# Designing a minibinder against a Nocardioides monosaccharide-transporting ATPase

Our target was the monosaccharide-transporting ATPase from Nocardioides.

Target sequence: MTARDPPVAHRMTGLFARLIGRGRPDAETVAAQVAAAIARVPGVVDEQVGYNHLQYSAGALSGVVDLDAAVTFDDVLRAAHAALVEQLGDDADRVVVYLSGRTADGHAVEPDAFGLPQRPTGTDLRRRYA

Starting binder: MSFGEEVRAIVRRLLREGGASERQRREAEEQWEEFKKNTEKAERELREHFSREEAEELFAEYQEEAKRGFLQQIYLIYLQ

Computed backbone of the complex, before any changes:
């Protein structure tokens, strides 16, 4: 047993991961890594990001990103995709992305501004940004 | 009221009281349908792989995790 072995309840959560979404890191780790990647994009003012590992075949990434300019959201989507790939490997293709941007003047920026579906999958992001 | 119906009632209240747009409501409904589908699948998988008592315990843990993730996602959609 390593220092990372969890209590009994955490082992039971590991069984869920094995049955439902085998190989995925925990939801908090994925969300934190995506949030960090977004925060490093020049022009990002703030972000709130969540990852629901139990939705769809590889999870749903959701969030709102405050931006200095609408064009910054293209860089946000690129960074979010890269972080998903780093965390999830091939499973990143099957994540469904519910991200939106907000500019200071209150305008929403959606992925369809950049030729993507409004709720792109990781596959859609890979095709644009890989 | 079943667990699934309870979660859906919470979502409807949040969206109604928050002034959600038609898009936000449509997306919340889509997430609810996905949540329901995944919950049914998880219950089946657990019953197939574990004893009745073990499956009930694991399913209760699944439901708590699923509720937390689902409600967080609905909240984030609402912020958009």
């Amino acid at each position: 047993m390593t220092a990372r072995d969890p209590p009994v309840a955490h082992r039971m959560t590991g069984l869920f991961a094995r049955l439902i979404g085998r190989g995925r890191p925990d939801a908090e780790t994925v969300a934190a890594q995506v949030a960090a990647a977004i925060a490093r994009v020049p022009g990002v003012v703030d972000e709130q990001v969540g990852y629901n590992h139990l939705q769809y075949s590889a999870g749903a990434l959701s969030g709102v990103v405050d931006l200095d300019a609408a064009v910054t959201f293209d860089d946000v989507l690129r960074a979010a995709h890269a972080a998903l790939v780093e965390q999830l490997g091939d499973d990143a293709d099957r994540v469904v992305v519910y991200l939106s941007g907000r500019t200071a003047d209150g305008h929403a920026v959606e992925p369809d501004a950049f030729g993507l579906p409004q709720r792109p999958t990781g596959t859609d992001l890979r095709r644009r940004y890989a | 009221m079943s667990f699934g119906e309870e979660v859906r009632a919470i979502v409807r209240r949040l969206l109604r009281e928050g002034g959600a747009s038609e898009r936000q409501r449509r997306e919340a409904e889509e997430q609810w349908e996905e949540f329901k589908k995944n919950t049914e699948k998880a219950e089946r998988e657990l019953r197939e792989h574990f004893s009745r008592e073990e499956a009930e315990e694991l399913f209760a843990e699944y439901q708590e995790e699923a509720k937390r993730g689902f409600l967080q996602q609905i909240y984030l959609i609402y912020l958009q």

Every structure and change in binding here was predicted by a model, and none was measured.

## The middle of the interface

The first candidate carried F35L in binder helix 2 and Y62W in helix 3. F35 had grazed target Q55, and Y62 had rested on target L54. The pair ranked level with the start, which remained the running best. The larger tryptophan reached target L19 as well as L54, but binder Q31 lost its hydrogen bonds to target Q55, so gain and loss may have cancelled.

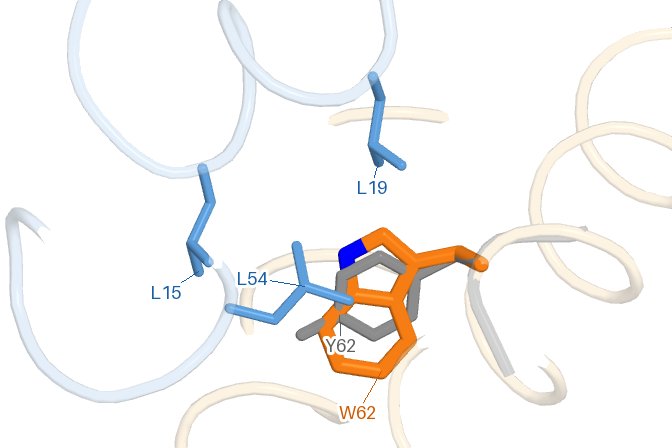
Y62W beside target L15, L19 and L54, with the old side chain gray, the new one orange and target residues blue. These views use one predicted model apiece and draw its polar contacts as dashes; the text follows the consensus of the predictions, so the two can differ.

Next came E61L and Q73V in helix 3. E61 had leaned on target M12, while Q73 had lightly touched a patch including target N52, A60 and S62. This candidate scored far below the start. The model could not place it reliably, leaving no contacts to show which lost polar side chain mattered.

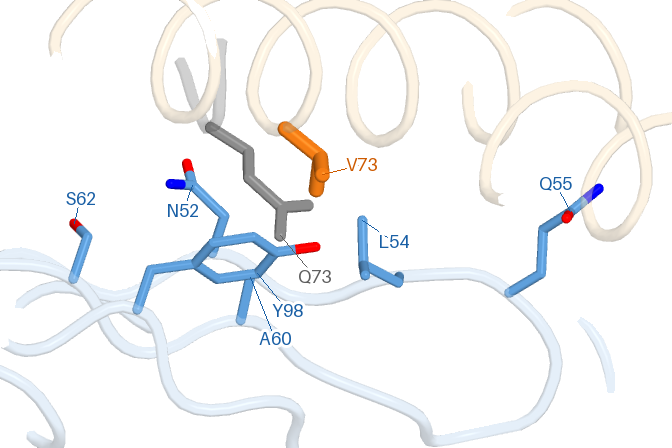
Q73V with target N52, Q55, A60, S62 and Y98.

F35Y and E65Y put tyrosines where F35 had brushed target Q55 and E65, in helix 3, had lain against target H53 and L54. The calculation disfavored them. Y65 hydrogen-bonded to target H53 and reached I20 but left L54, and Y35 found no lasting partner. Perhaps the new contacts were worth less than the old.

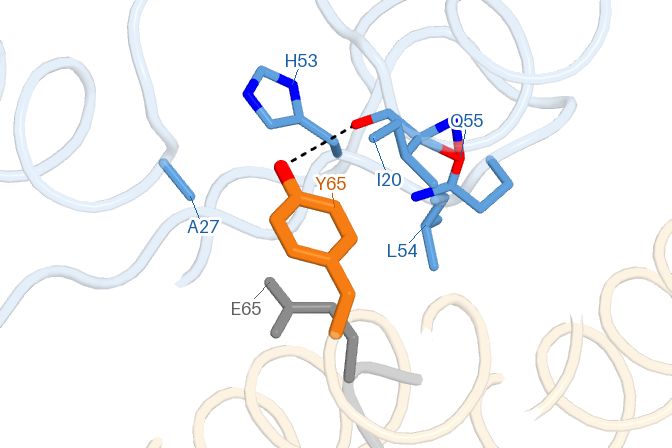
E65Y near target I20, H53 and L54.

## Helix 2 and its polar partners

R23E and E27Q changed two charges in helix 2. R23 had formed a salt bridge with target E110, while sitting near the positive R119, and E27 had paired with that same arginine. The substitutions were predicted to weaken binding. Both bridges disappeared, and a new one from binder E30 to target R119 apparently did not make up for them.

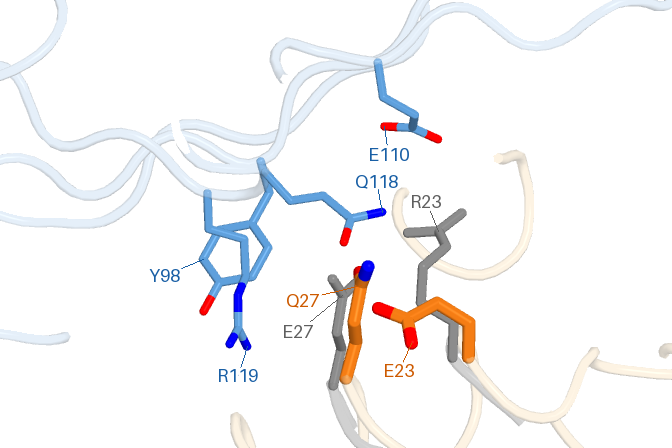
R23E and E27Q with target E110, Q118 and R119.

E34D shortened an acid in helix 2 that had rested on target Q55 and Y56, and E64A trimmed a helix 3 residue with no regular partner. This candidate ranked higher and became the running best. D34 kept both neighbors and added a hydrogen bond to the backbone of target Y56. The shorter side chain plausibly held its carboxylate at a better distance, although alanine, a good helix former, may also have helped.

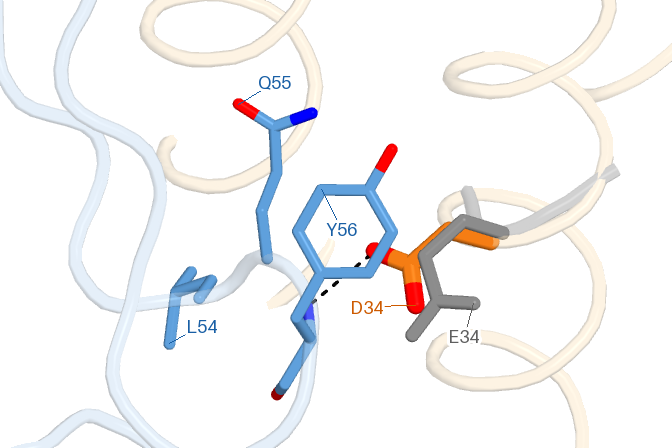
E34D beside target L54, Q55 and Y56.

On that new background came Q31S and E61I. Q31, in helix 2, had hydrogen-bonded to target Q55 and touched Y98, while E61 had lain against target F16. Predicted binding was essentially unchanged, and neither was kept. Serine still bonded to Q55 and isoleucine still met F16, so each may have done much the same job as before.

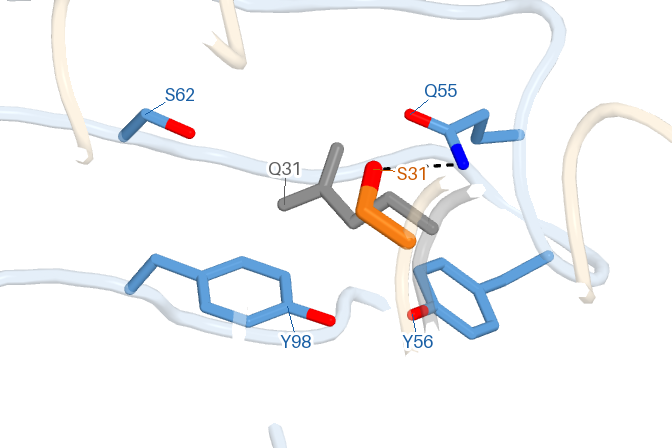
Q31S with target Q55, Y56 and Y98.

## Along the target's strands and loops

E65D and Q73D placed aspartates in helix 3. E65 had contacted target I20, H53 and L54, and Q73 had touched target N52 and hydrogen-bonded to S62 and the A60 backbone. The pair scored below the running best. D73 bonded to N52 instead, and D65 only skimmed L54. Aspartate may simply have been too short at these sites.

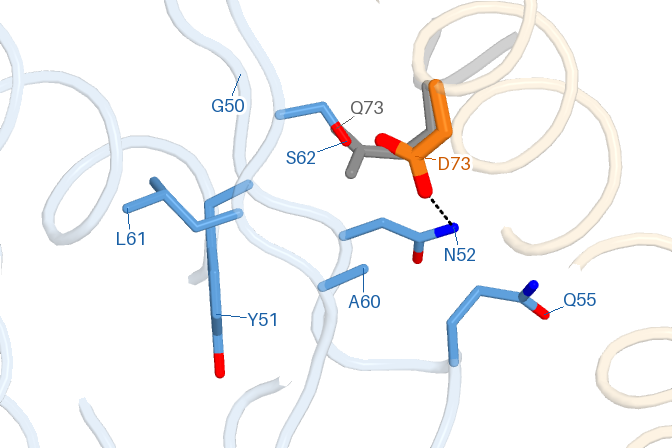
Q73D among target N52, A60 and S62.

H49F and L79E altered the ends of helices 2 and 3. H49 had rested on target L15, and L79 had grazed target Q48, V64 and R102. Together they were predicted to impair binding. F49 shifted to target R11, while E79 made a backbone hydrogen bond with R102. Losing the L15 contact, and that between binder I77 and target Y98, may have outweighed the bond.

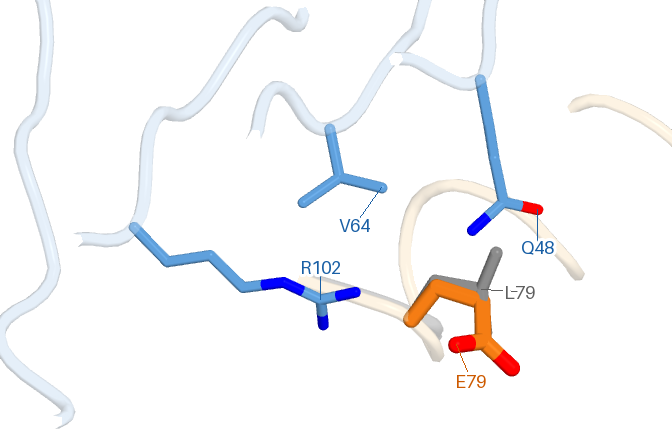
L79E near target Q48, V64 and R102.

Then came D34E and Y78F. D34 had held the backbone of target Y56, whereas Y78, in helix 3, had no consistent contact. The candidate ranked lower. Glutamate still lay against target Q55 and Y56 but lacked the backbone bond. That supported the case for aspartate, though Y78F kept it from being a clean test.

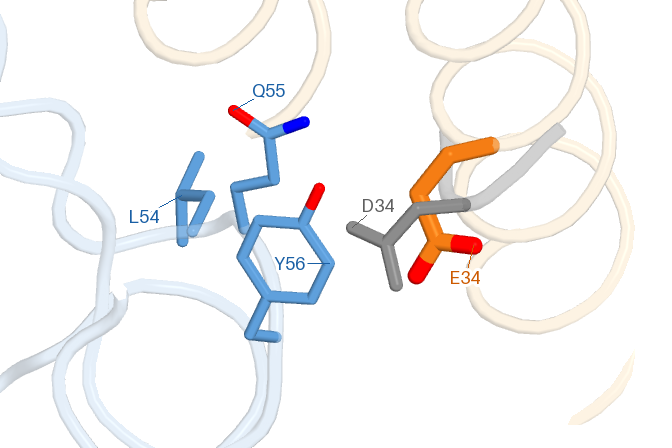
D34E beside target L54, Q55 and Y56.

E65V and G69Q sat a turn apart in helix 3, where E65 had spanned target I20, H53 and L54 and G69 had just reached target N52. The calculation disfavored this pair. Valine retained only L54, while Q69 settled against N52 and H53. Binder Q73 lost its contacts with target N52 and A60, perhaps displaced by the new glutamine.

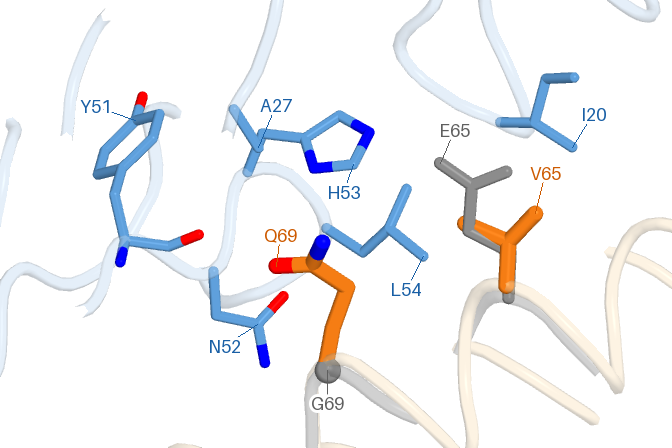
E65V and G69Q with target I20, N52, H53 and L54.

## The target's helix and the region around Q55

Q31E and L58Y came next. Q31 had engaged target Q55 and Y98, and L58, in helix 3, had pressed against target F16. The candidate ranked far lower, with no dependable bound structure. A partly buried charge or an oversized ring could have been responsible, but there were no contacts to check.

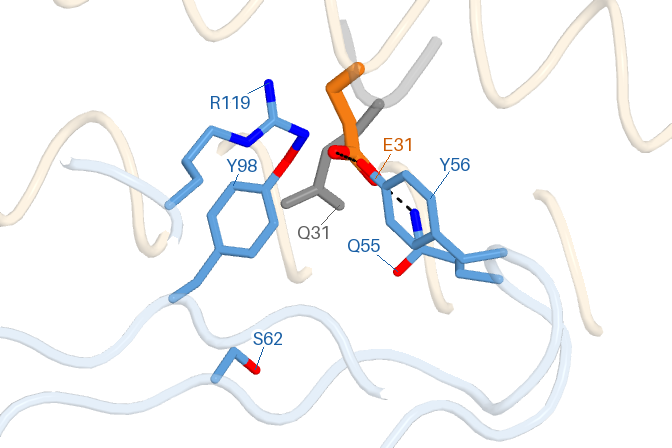
Q31E with target Q55, Y56 and Y98.

E54K reversed a helix 3 charge that had paired with target R11, and L58Q made the leucine on target F16 polar. The result scored about even with the running best and was set aside. The salt bridge vanished and Q58 only brushed target L19. New contacts, including a hydrogen bond from binder N38 to the target Y56 backbone, may have compensated.

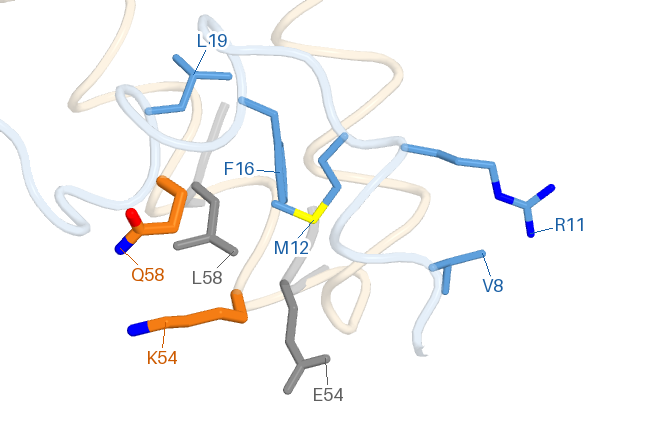
L58Q and E54K near target R11, F16 and L19.

E30I and E45H replaced two acids in helix 2. E30 had skimmed target Y56 and Y98, and E45 had rested on target L19. Binding was predicted to weaken sharply. I30 had no stable partner, and H45 hardly reached target M12. The bridge from binder R23 to target E110 also went, as did contacts with target L15 and I20, suggesting a shift along the whole interface.

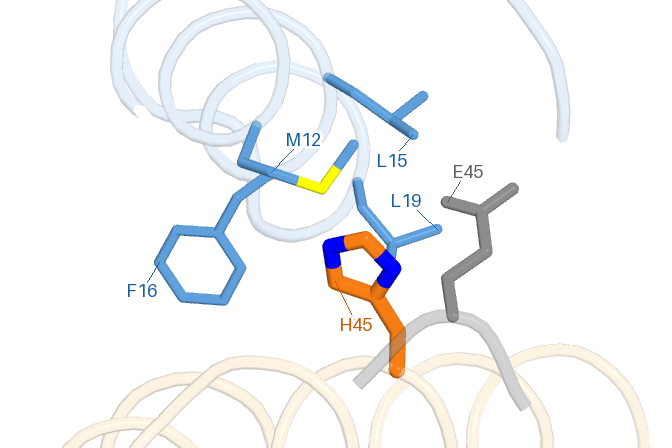
E45H with target M12, L15, F16 and L19.

Also in helix 2, R26V changed a residue without a lasting contact, and Q31Y changed the glutamine that had met target Q55 and Y98. The calculation strongly disfavored them. Yet Y31 hydrogen-bonded to target N52 and Q55 and lay against Y56, so the contacts did not readily explain the drop. Valine's poor fit in helices was one possible cause.

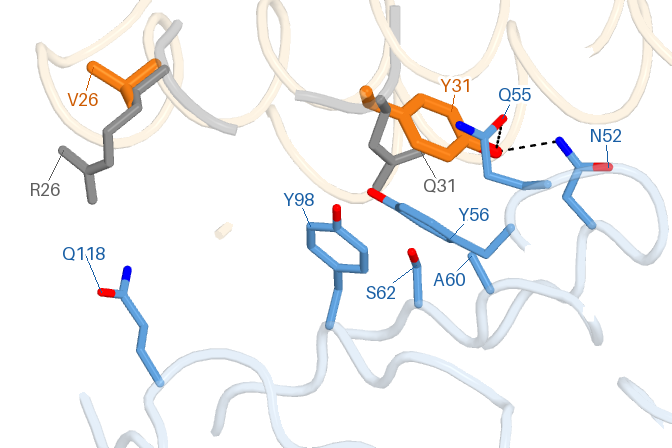
Q31Y and R26V with target N52, Q55, Y56 and Y98.

## The two helices across the binding face

Y62H and Q73E both fell in helix 3. Y62 had covered target L19 and L54, and Q73 had touched target N52 and bonded to A60 and S62. This candidate scored far below the running best, and the model found no convincing placement. Histidine offers less hydrophobic surface, and glutamate lacks glutamine's hydrogen bond donor, so either could have mattered.

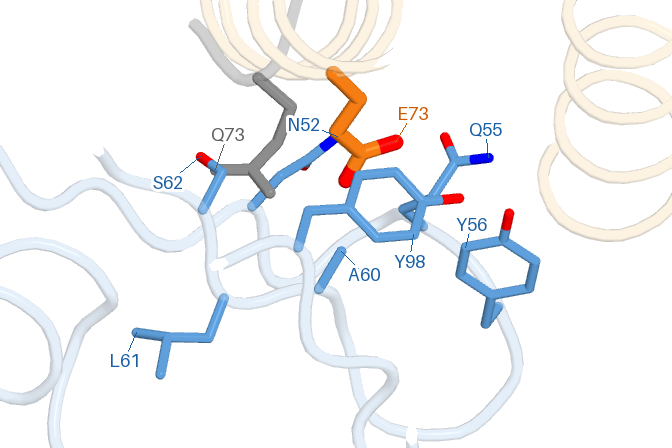
Q73E with target N52, A60 and S62.

E61I returned, now with I77T, also in helix 3. E61 had rested on target F16, and I77 on target Y98. The pair was predicted to improve binding greatly and became the running best. Both contacts survived, and the threonine hydroxyl added a hydrogen bond to target S62. Binder D34 and N38 also gained bonds to target Q55 and Y56, respectively. Since E61I had made little difference alongside Q31S, threonine seemed the likelier contributor, but neither was tested alone.

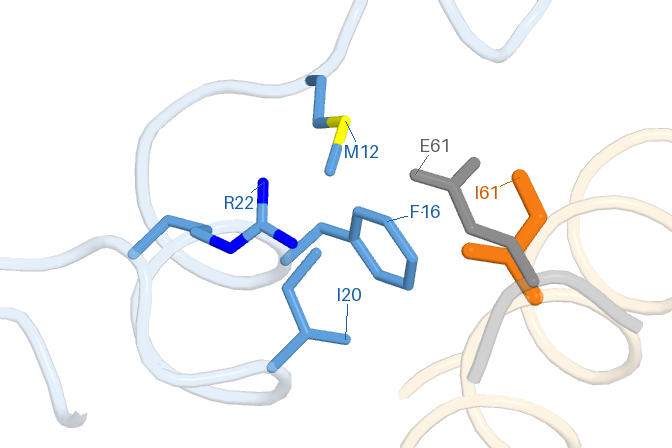
E61I near target M12, F16, I20 and R22.

E45M and H49V followed in helix 2, where E45 had grazed target L15 and L19 and H49 had leaned on L15. The candidate ranked lower than the new running best. Methionine settled on L19 and valine kept L15, but binder D34 lost its hold on target Q55. Hydrophobic contact in one place may have come at the cost of polar contacts in another.

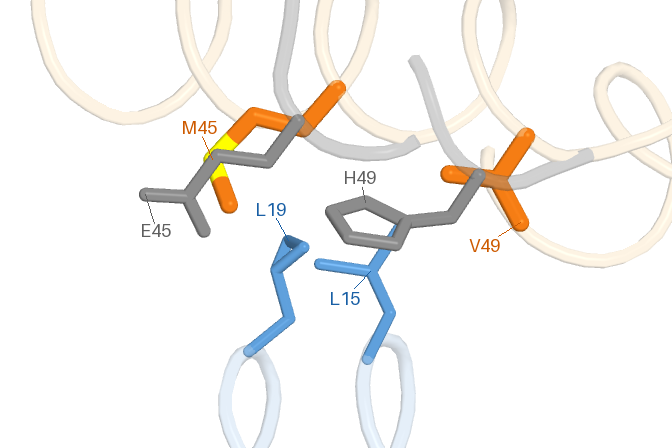
E45M and H49V beside target L15 and L19.

Q31M was paired with L58G. Q31 had touched target Y98 and made a backbone hydrogen bond to Q55, while L58 had lain against target V8 and F16. The calculation favored this candidate, and both substitutions were kept. Methionine preserved the glutamine's contacts, and its flexible, nonpolar chain may have suited the Y98 ring. G58 scarcely touched the target, but binder E45, L46 and F50 gained contacts with target L19, I20 and L15, respectively. Removing bulk possibly let that target helix settle differently.

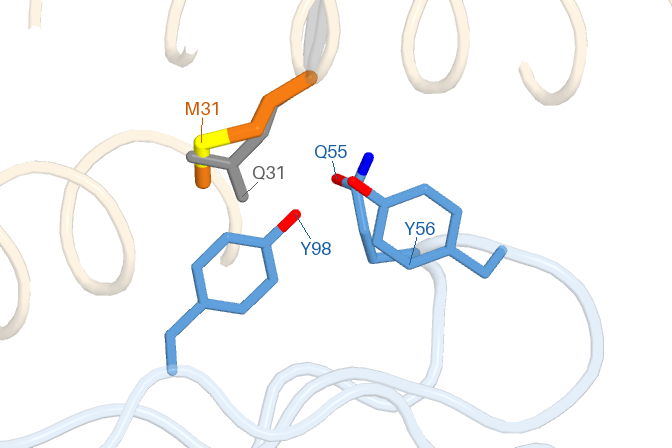
Q31M with target Q55, Y56 and Y98.

## What the target wants from a binder

That candidate was the overall best. It carried Q31M, E34D, L58G, E61I, E64A and I77T, and it ranked far higher than the start, with a confidently predicted interface.

Final binder: MSFGEEVRAIVRRLLREGGASERQRREAEEMWEDFKKNTEKAERELREHFSREEAEEGFAIYQAEAKRGFLQQIYLTYLQ

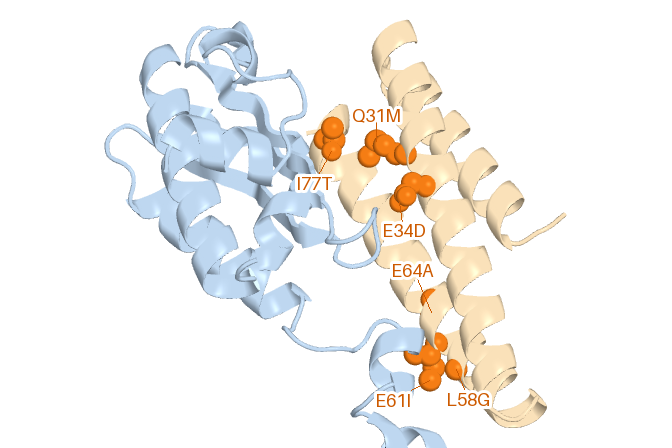
The final complex, with the target pale blue, the binder pale orange and side chains that differ from the start as orange spheres.

So what did the predictions favor? Substitutions always came in pairs, so the lessons for single positions remained inferences. At the target's L54 to Y56 loop, the preference was for short hydrogen-bonding side chains that could meet the backbone, as binder D34 and N38 did. Nearby, position 31 accommodated methionine, glutamine or serine, while candidates with glutamate or tyrosine there ranked far lower.

On the target's strands, the favored binder combined a neutral amide at Q73, a hydrophobic L76, and a small hydroxyl-bearing T77 that could bond to target S62 while touching Y98. Against the target's helix, it offered nonpolar or aromatic surface from L46, H49, F50, I61 and Y62, and needed no bulk at 58. Long acids at binder E27 and E65 paired with target R119 and R22, whereas the bridge from binder E54 to target R11 appeared dispensable.

The predictions argued against valine or an acid at binder position 73, against tyrosine, aspartate or valine at 65, and against changing the charges at 23 and 27 together. Candidates that replaced E45 or H49 also ranked lower. Above all, a new contact was not enough: the favored designs held the target's loop, strands and helix at the same time.